# Reading a nanobody interface on a DsrE/DsrF-like protein

The starting design is a nanobody that sets all three binding loops (CDRs) against its target, a DsrE/DsrF-like family protein from Bacillota.

Target: MTHYKVIFHVDEMDKWPLLITNTRNLLEALKDSKLEIEILANSIAVKNLISVESNEYKDTLLNLSKSVQFSACNNSLKALKIDPKDLYDFVKVVPSGVAELTIKQHQGFSYIKP

Starting nanobody: QVQLVESGGGVVQPGRSLRLSCAASGFIFSTHYMGWYRQAPGKQRELVASIRGLDGIINYADSVKGRFTISRDNSKNTMYLQMNSLKPEDTAVYYCAKLWVIWGEPTVDYWGQGTQVTVSS

Here is the predicted structure of the unmutated complex.
Amino acid sequence: MTHYKVIFHVDEMDKWPLLITNTRNLLEALKDSKLEIEILANSIAVKNLISVESNEYKDTLLNLSKSVQFSACNNSLKALKIDPKDLYDFVKVVPSGVAELTIKQHQGFSYIKP
Amino acid sequence: QVQLVESGGGVVQPGRSLRLSCAASGFIFSTHYMGWYRQAPGKQRELVASIRGLDGIINYADSVKGRFTISRDNSKNTMYLQMNSLKPEDTAVYYCAKLWVIWGEPTVDYWGQGTQVTVSS
């Protein structure tokens, strides 16, 4: 059984809808394979990962988090003065977004930026 | 920083009730995954009950179903564990925990200090 590994990269707020669609399509297209998906947000895009009770994205992101790892760049959080403790409880904070992208690609993750 | 402060433990006789409280600060309590764990002498810590603010889902260990009720009050940033029909085997240190989910697996992010519950026969 083939093991696919993908890291999506989002750095613009308006790219979240396309990224979500691509992620869902990939999950469906490869549903019979082992699939590891990470979504890395940096720059302004980390704002979509701030935990709020009445966010239109909340249910979508929570549902995806069952199959996908969400990661936020700490350098981006610091630049925007976002406390990591204010993110959704399924978001992993990585020290540097570009380092994460580099490391994962060296580990055989396919890189996709919508 | 994250702080979790348990209270409400004590010594009670079998069949009686206790209510534990966990006052939380330092994170967005209303949306976060929280749990009660316990550790009996010489045993590993085990999950008793959990509640997730994001979706409201509640889980219980089989050994406490129907006797214990977990709840939360977001206006007070406090989680509760109502423990009814207590048995000697419920004797343990009870810990409040803040959880996070990595690759779909809930794990403990922060522990409270613990509160002792003793059910004497």

Numbering runs sequentially along each chain, not by an antibody scheme, and residues are the nanobody's unless assigned to the target. CDR1 lies along target S51, E53 and D86, CDR2 meets target L62, Y88 and F90, and CDR3 reaches the target's strands. All three touch target D89, in a loop.

Every structure and change in binding here is computed, not measured. Each step makes one or more swaps in the parent sequence, the best design so far.

## L54I+I102T

Q: L54 in CDR2 rests against target K58, L62, Y88 and F90, and I102 in CDR3 against target K92. Does L54I+I102T give the target a stronger partner?

A: No, a weaker one is predicted, with no reliable pose. Altered branching at 54 or lost nonpolar surface at 102 could be responsible.

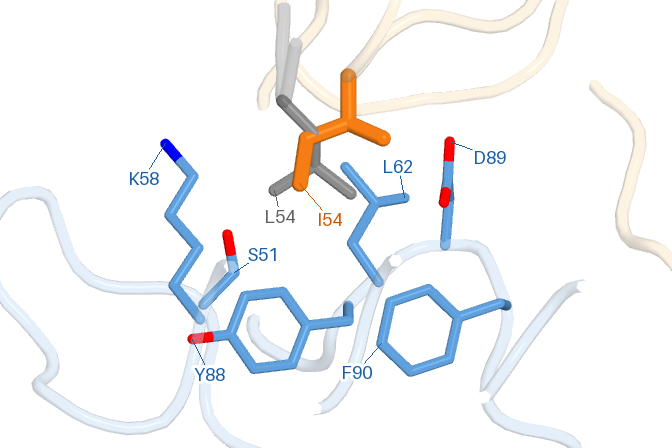
L54I near target K58, L62, Y88 and F90, with the old side chain gray, the new one orange and target residues blue. Each close-up shows one of several predicted models, with close polar atoms joined by dashes; the text goes by what most predictions agree on, which may be fewer bonds.

## L99V

Q: L99 in CDR3 only grazes target D89. Does L99V improve binding, or is it a liability?

A: It's a predicted liability, and the pose is uncertain. So faint a contact does not explain the loss.

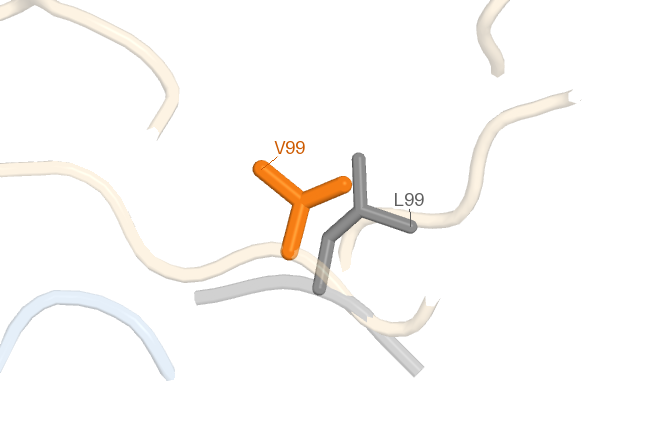
L99V, with no target residue close enough to draw.

## W103Y

Q: W103 in CDR3 lies across target strand residues E36, I37, E38 and Q69, with a backbone hydrogen bond to the last. Does W103Y undermine that fit?

A: Yes, predicted binding weakens and no dependable pose emerges. Tyrosine's smaller ring may cover too little of the strands.

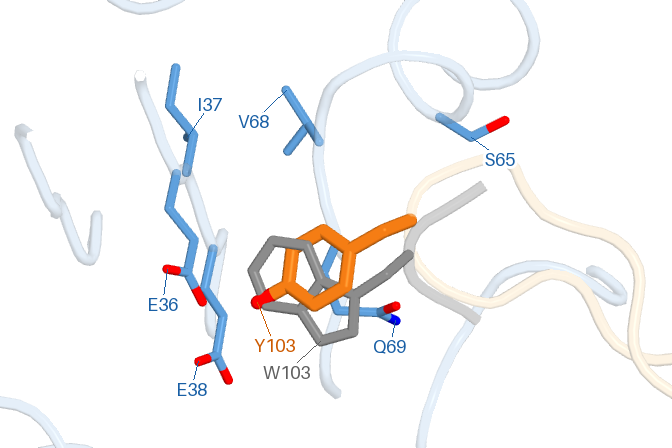
W103Y near target E36, I37, E38 and Q69.

## V101I

Q: V101 in CDR3 bonds backbone to backbone with target D89 and touches target F90. Does V101I make a stronger partner?

A: No, an equivalent one is predicted, so the parent sequence stays. The backbone bond survives, which may explain the tolerance. Position 101 loses target F90 and D55 loses target L62, while W100 gains target Y88.

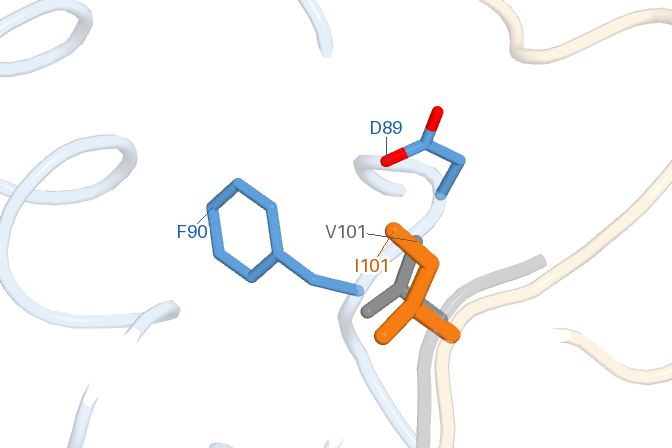
V101I beside target D89 and F90.

## D55G

Q: D55 in CDR2 leans on L62 in a target helix. Is D55G an improvement or a liability?

A: A computed liability, with no trustworthy pose. Glycine removes the side chain and may loosen the loop.

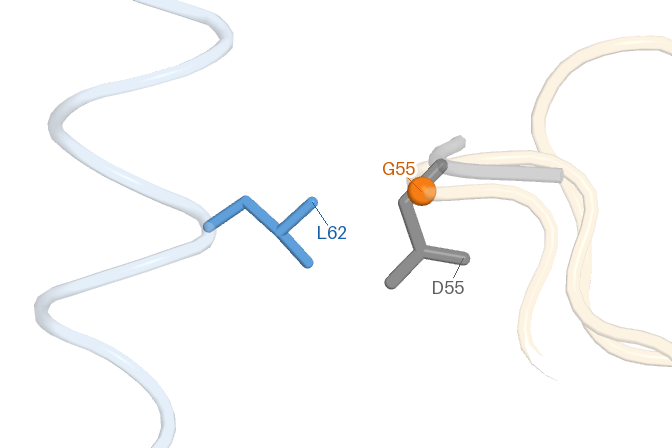
D55G beside target L62.

## W100M

Q: W100 in CDR3 brushes target D89 and V91. Does W100M undermine what the parent sequence does well?

A: No, it builds on it with a large predicted gain, and is carried forward. M100 makes the same light contacts, while Y33 now presses against target D89. Perhaps a flexible chain lets the loops settle where a bulky ring cannot.

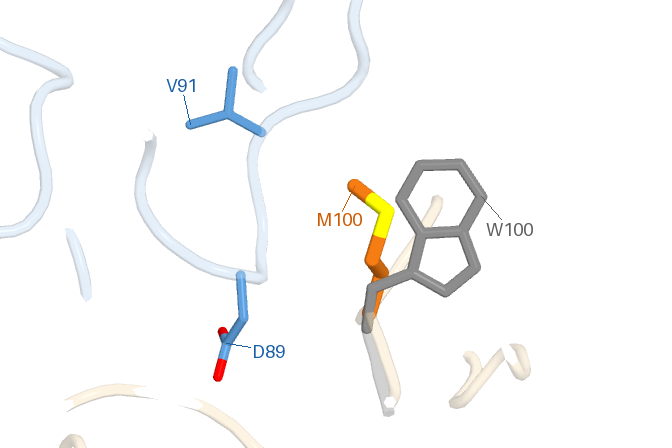
W100M near target D89 and V91.

## M100Y

Q: M100 only skims target D89 and V91. Would M100Y give the target a stronger partner?

A: No, a far weaker one is predicted, without a reliable pose. This supports the idea that rings fit poorly here.

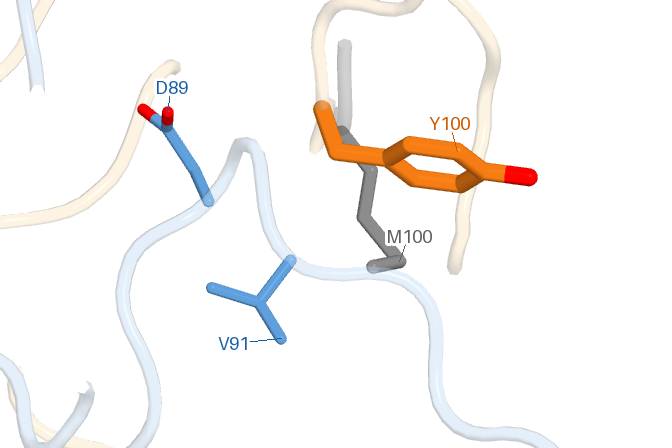
M100Y laid onto the earlier design's pose, near target D89 and V91.

## G26Y+V101W

Q: G26 in CDR1 grazes target K85, while V101 meets target D89 and F90. Does G26Y+V101W help binding, or is it a liability?

A: It's a severe predicted liability, leaving the pose unresolved. Either large ring could crowd the interface.

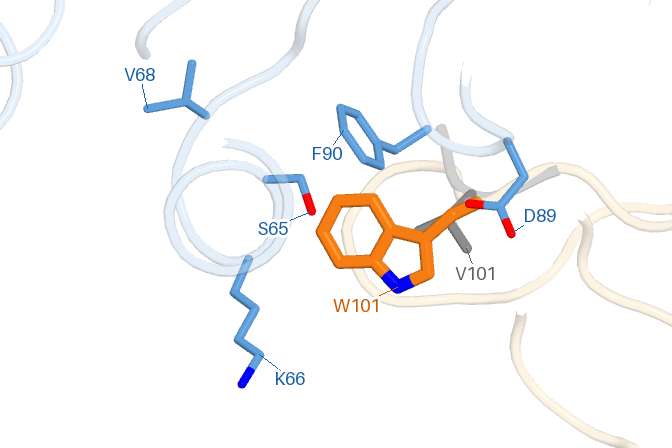
V101W laid onto the earlier design's pose, near target S65, K66, V68, D89 and F90.

## W103Y alongside M100

Q: W103 still spans target E36, I37, E38 and Q69. With M100 present, does W103Y undermine the parent sequence?

A: Yes, modelled binding falls sharply, again without a dependable pose. The preference for tryptophan holds in both backgrounds.

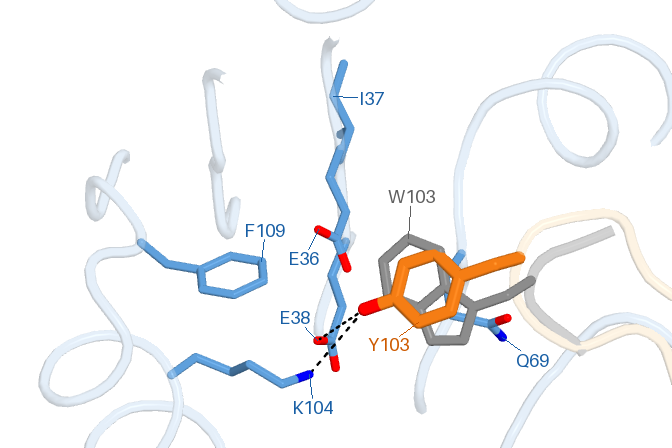
W103Y among target E36, I37, E38 and Q69.

## Y33I+R52H

Q: Y33 in CDR1 touches target D89 and bonds to it through the backbone; R52 in CDR2 forms a salt bridge with it. Does Y33I+R52H make a stronger partner?

A: No, a weaker one is expected. I33 keeps both contacts, but H52 has no lasting contact and L54 loses target F90. Shorter, mostly neutral histidine is the likelier culprit, though the swaps are not separated.

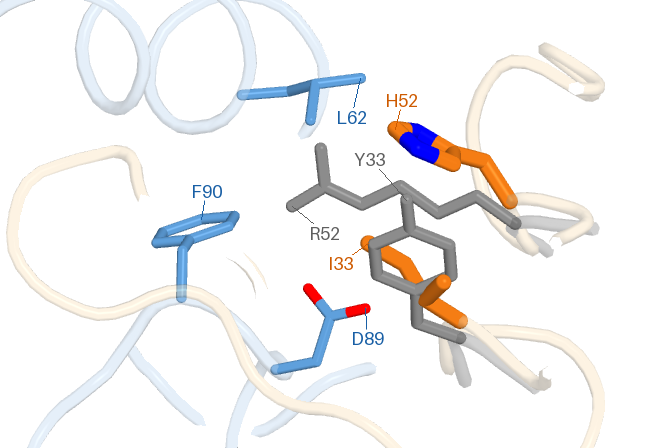
Y33I+R52H near target L62, D89 and F90.

## I28T+I57S

Q: I28 in CDR1 rests on target D86, and I57 in CDR2 has no consistent contact. Does I28T+I57S improve binding, or is it a liability?

A: It improves predicted binding, and both swaps are kept. T28 merely brushes target D86, S57 stays clear, and L54 gains contact with target D89 as H32 loses it. Small polar residues may suit these peripheral sites, but neither swap can be credited alone.

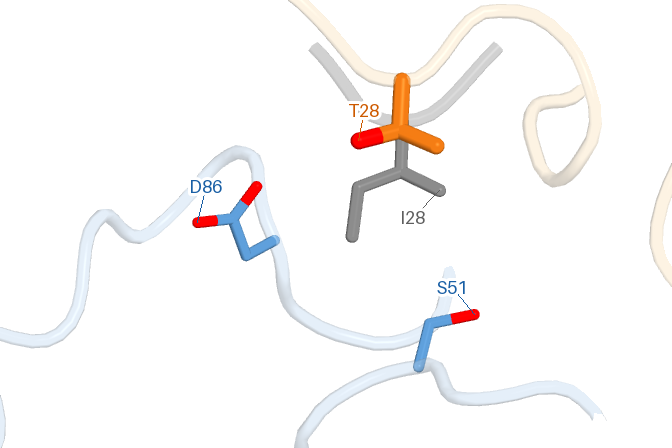
I28T near target S51 and D86.

## L54G+M100H

Q: L54 nestles against target L62, Y88, D89 and F90, while M100 brushes target D89 and V91. Does L54G+M100H undermine this arrangement?

A: Yes, the predicted loss is large. G54 only grazes target L62, H100 only grazes target D89, and the contacts of H32 and Y33 rearrange. Lost hydrophobic packing and a ring at 100 may both contribute.

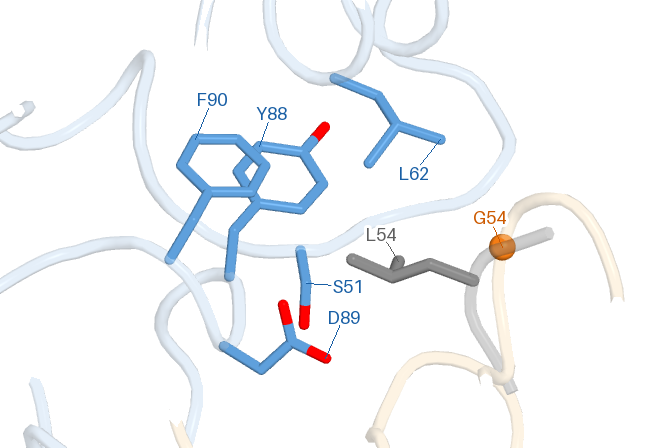
L54G near target L62, Y88, D89 and F90.

## H32L

Q: H32 in CDR1 now hydrogen-bonds to the backbone of target K85. Does H32L give the target a stronger partner?

A: Yes, a stronger one is predicted, and it becomes the parent sequence. L32 has no persistent contact with the target, so the contacts do not explain the gain.

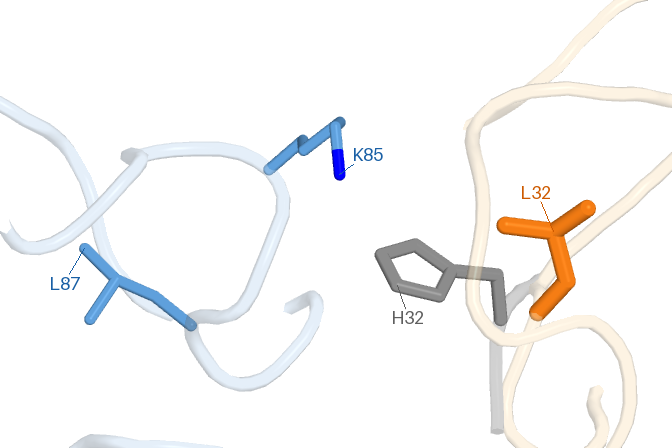
H32L near target K85 and L87.

## W103H

Q: W103 covers target E36, I37, E38 and Q69. Is W103H an improvement or a liability?

A: A predicted liability. H103 keeps the backbone bond and packing with target Q69 but loses the rest, probably because its ring is too small.

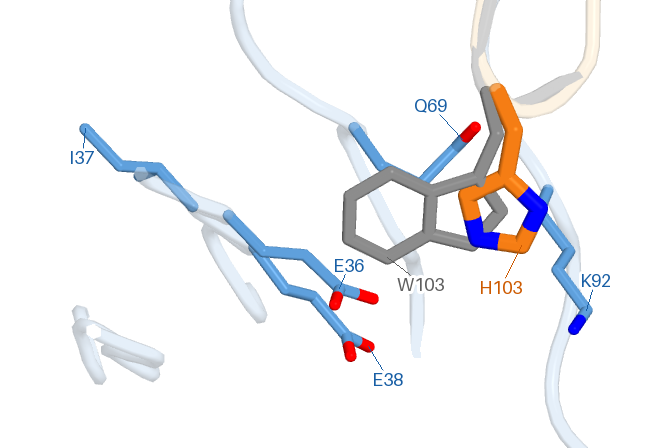
W103H near target E36, I37, E38 and Q69.

## S30Y+Y33R

Q: In CDR1, S30 skims target E53 and Y33 sits against target D89. Does S30Y+Y33R undermine the parent sequence?

A: Yes, computed binding drops steeply and the pose is uncertain. Arginine near an aspartate looks attractive, but either swap might disturb the fit.

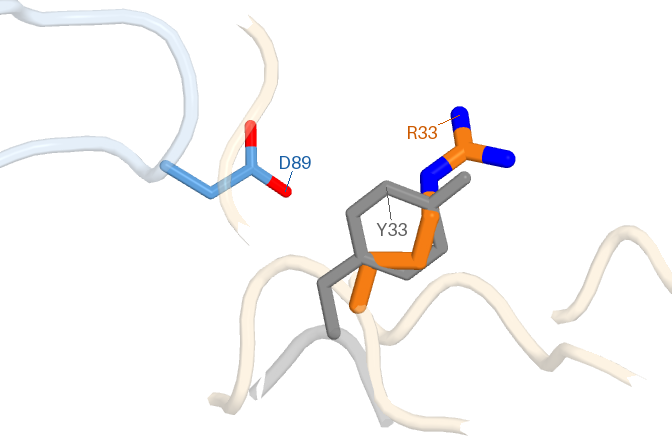
Y33R laid onto the earlier design's pose, beside target D89.

## W103L

Q: W103 lays its double ring over target E36, I37, E38 and Q69. Does W103L make a stronger partner?

A: No, a far weaker one is predicted. L103 holds only target Q69, by backbone bond and packing, and a new hydrogen bond from T28 to target D86 does not compensate. Hydrophobicity without breadth seems insufficient.

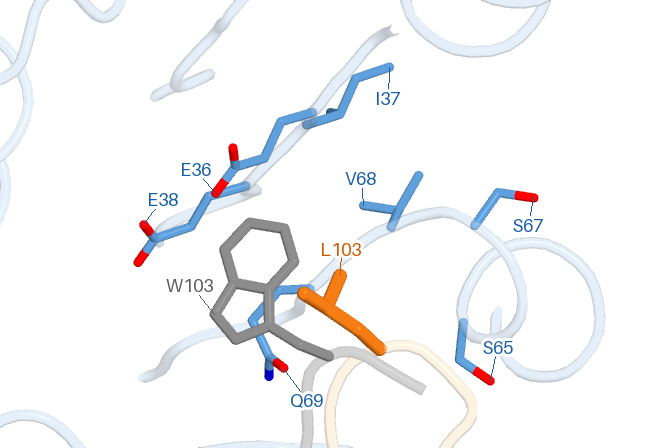
W103L near target E36, I37, E38 and Q69.

## What this target wants

The best design overall carries I28T+H32L+I57S+W100M. It is predicted to bind far better than the start, with a confidently modelled interface.

Final nanobody: QVQLVESGGGVVQPGRSLRLSCAASGFTFSTLYMGWYRQAPGKQRELVASIRGLDGSINYADSVKGRFTISRDNSKNTMYLQMNSLKPEDTAVYYCAKLMVIWGEPTVDYWGQGTQVTVSS

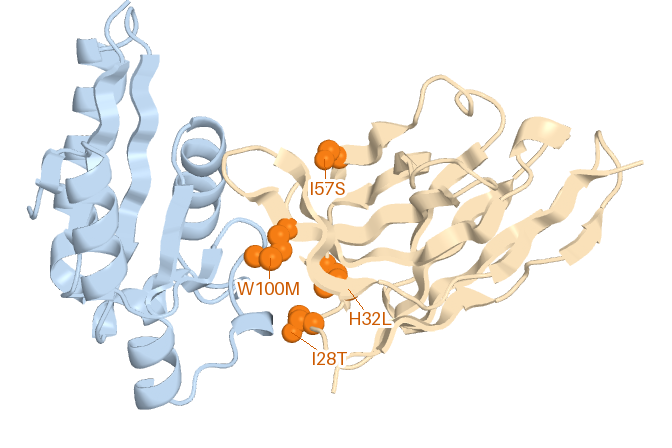
The final complex, with the target pale blue, the binder pale orange and side chains that differ from the start as orange spheres.

The predictions favor a binder that grips two patches. At the target's Y88–F90 loop, they favor positively charged R52 pairing with target D89, Y33 resting against that same residue, and hydrophobic L54 bridging to target L62. Position 101 adds a backbone bond and accepts valine or isoleucine. On the target's strands, they favor the broad ring of W103, which tyrosine, histidine and leucine all fail to match, with I102 against target K92.

Around this core, the predictions prefer flexible methionine at 100, leucine over histidine at 32, and the small polar pair T28 and S57. They argue against rings at 100, smaller side chains at 103, and trimming L99 or D55.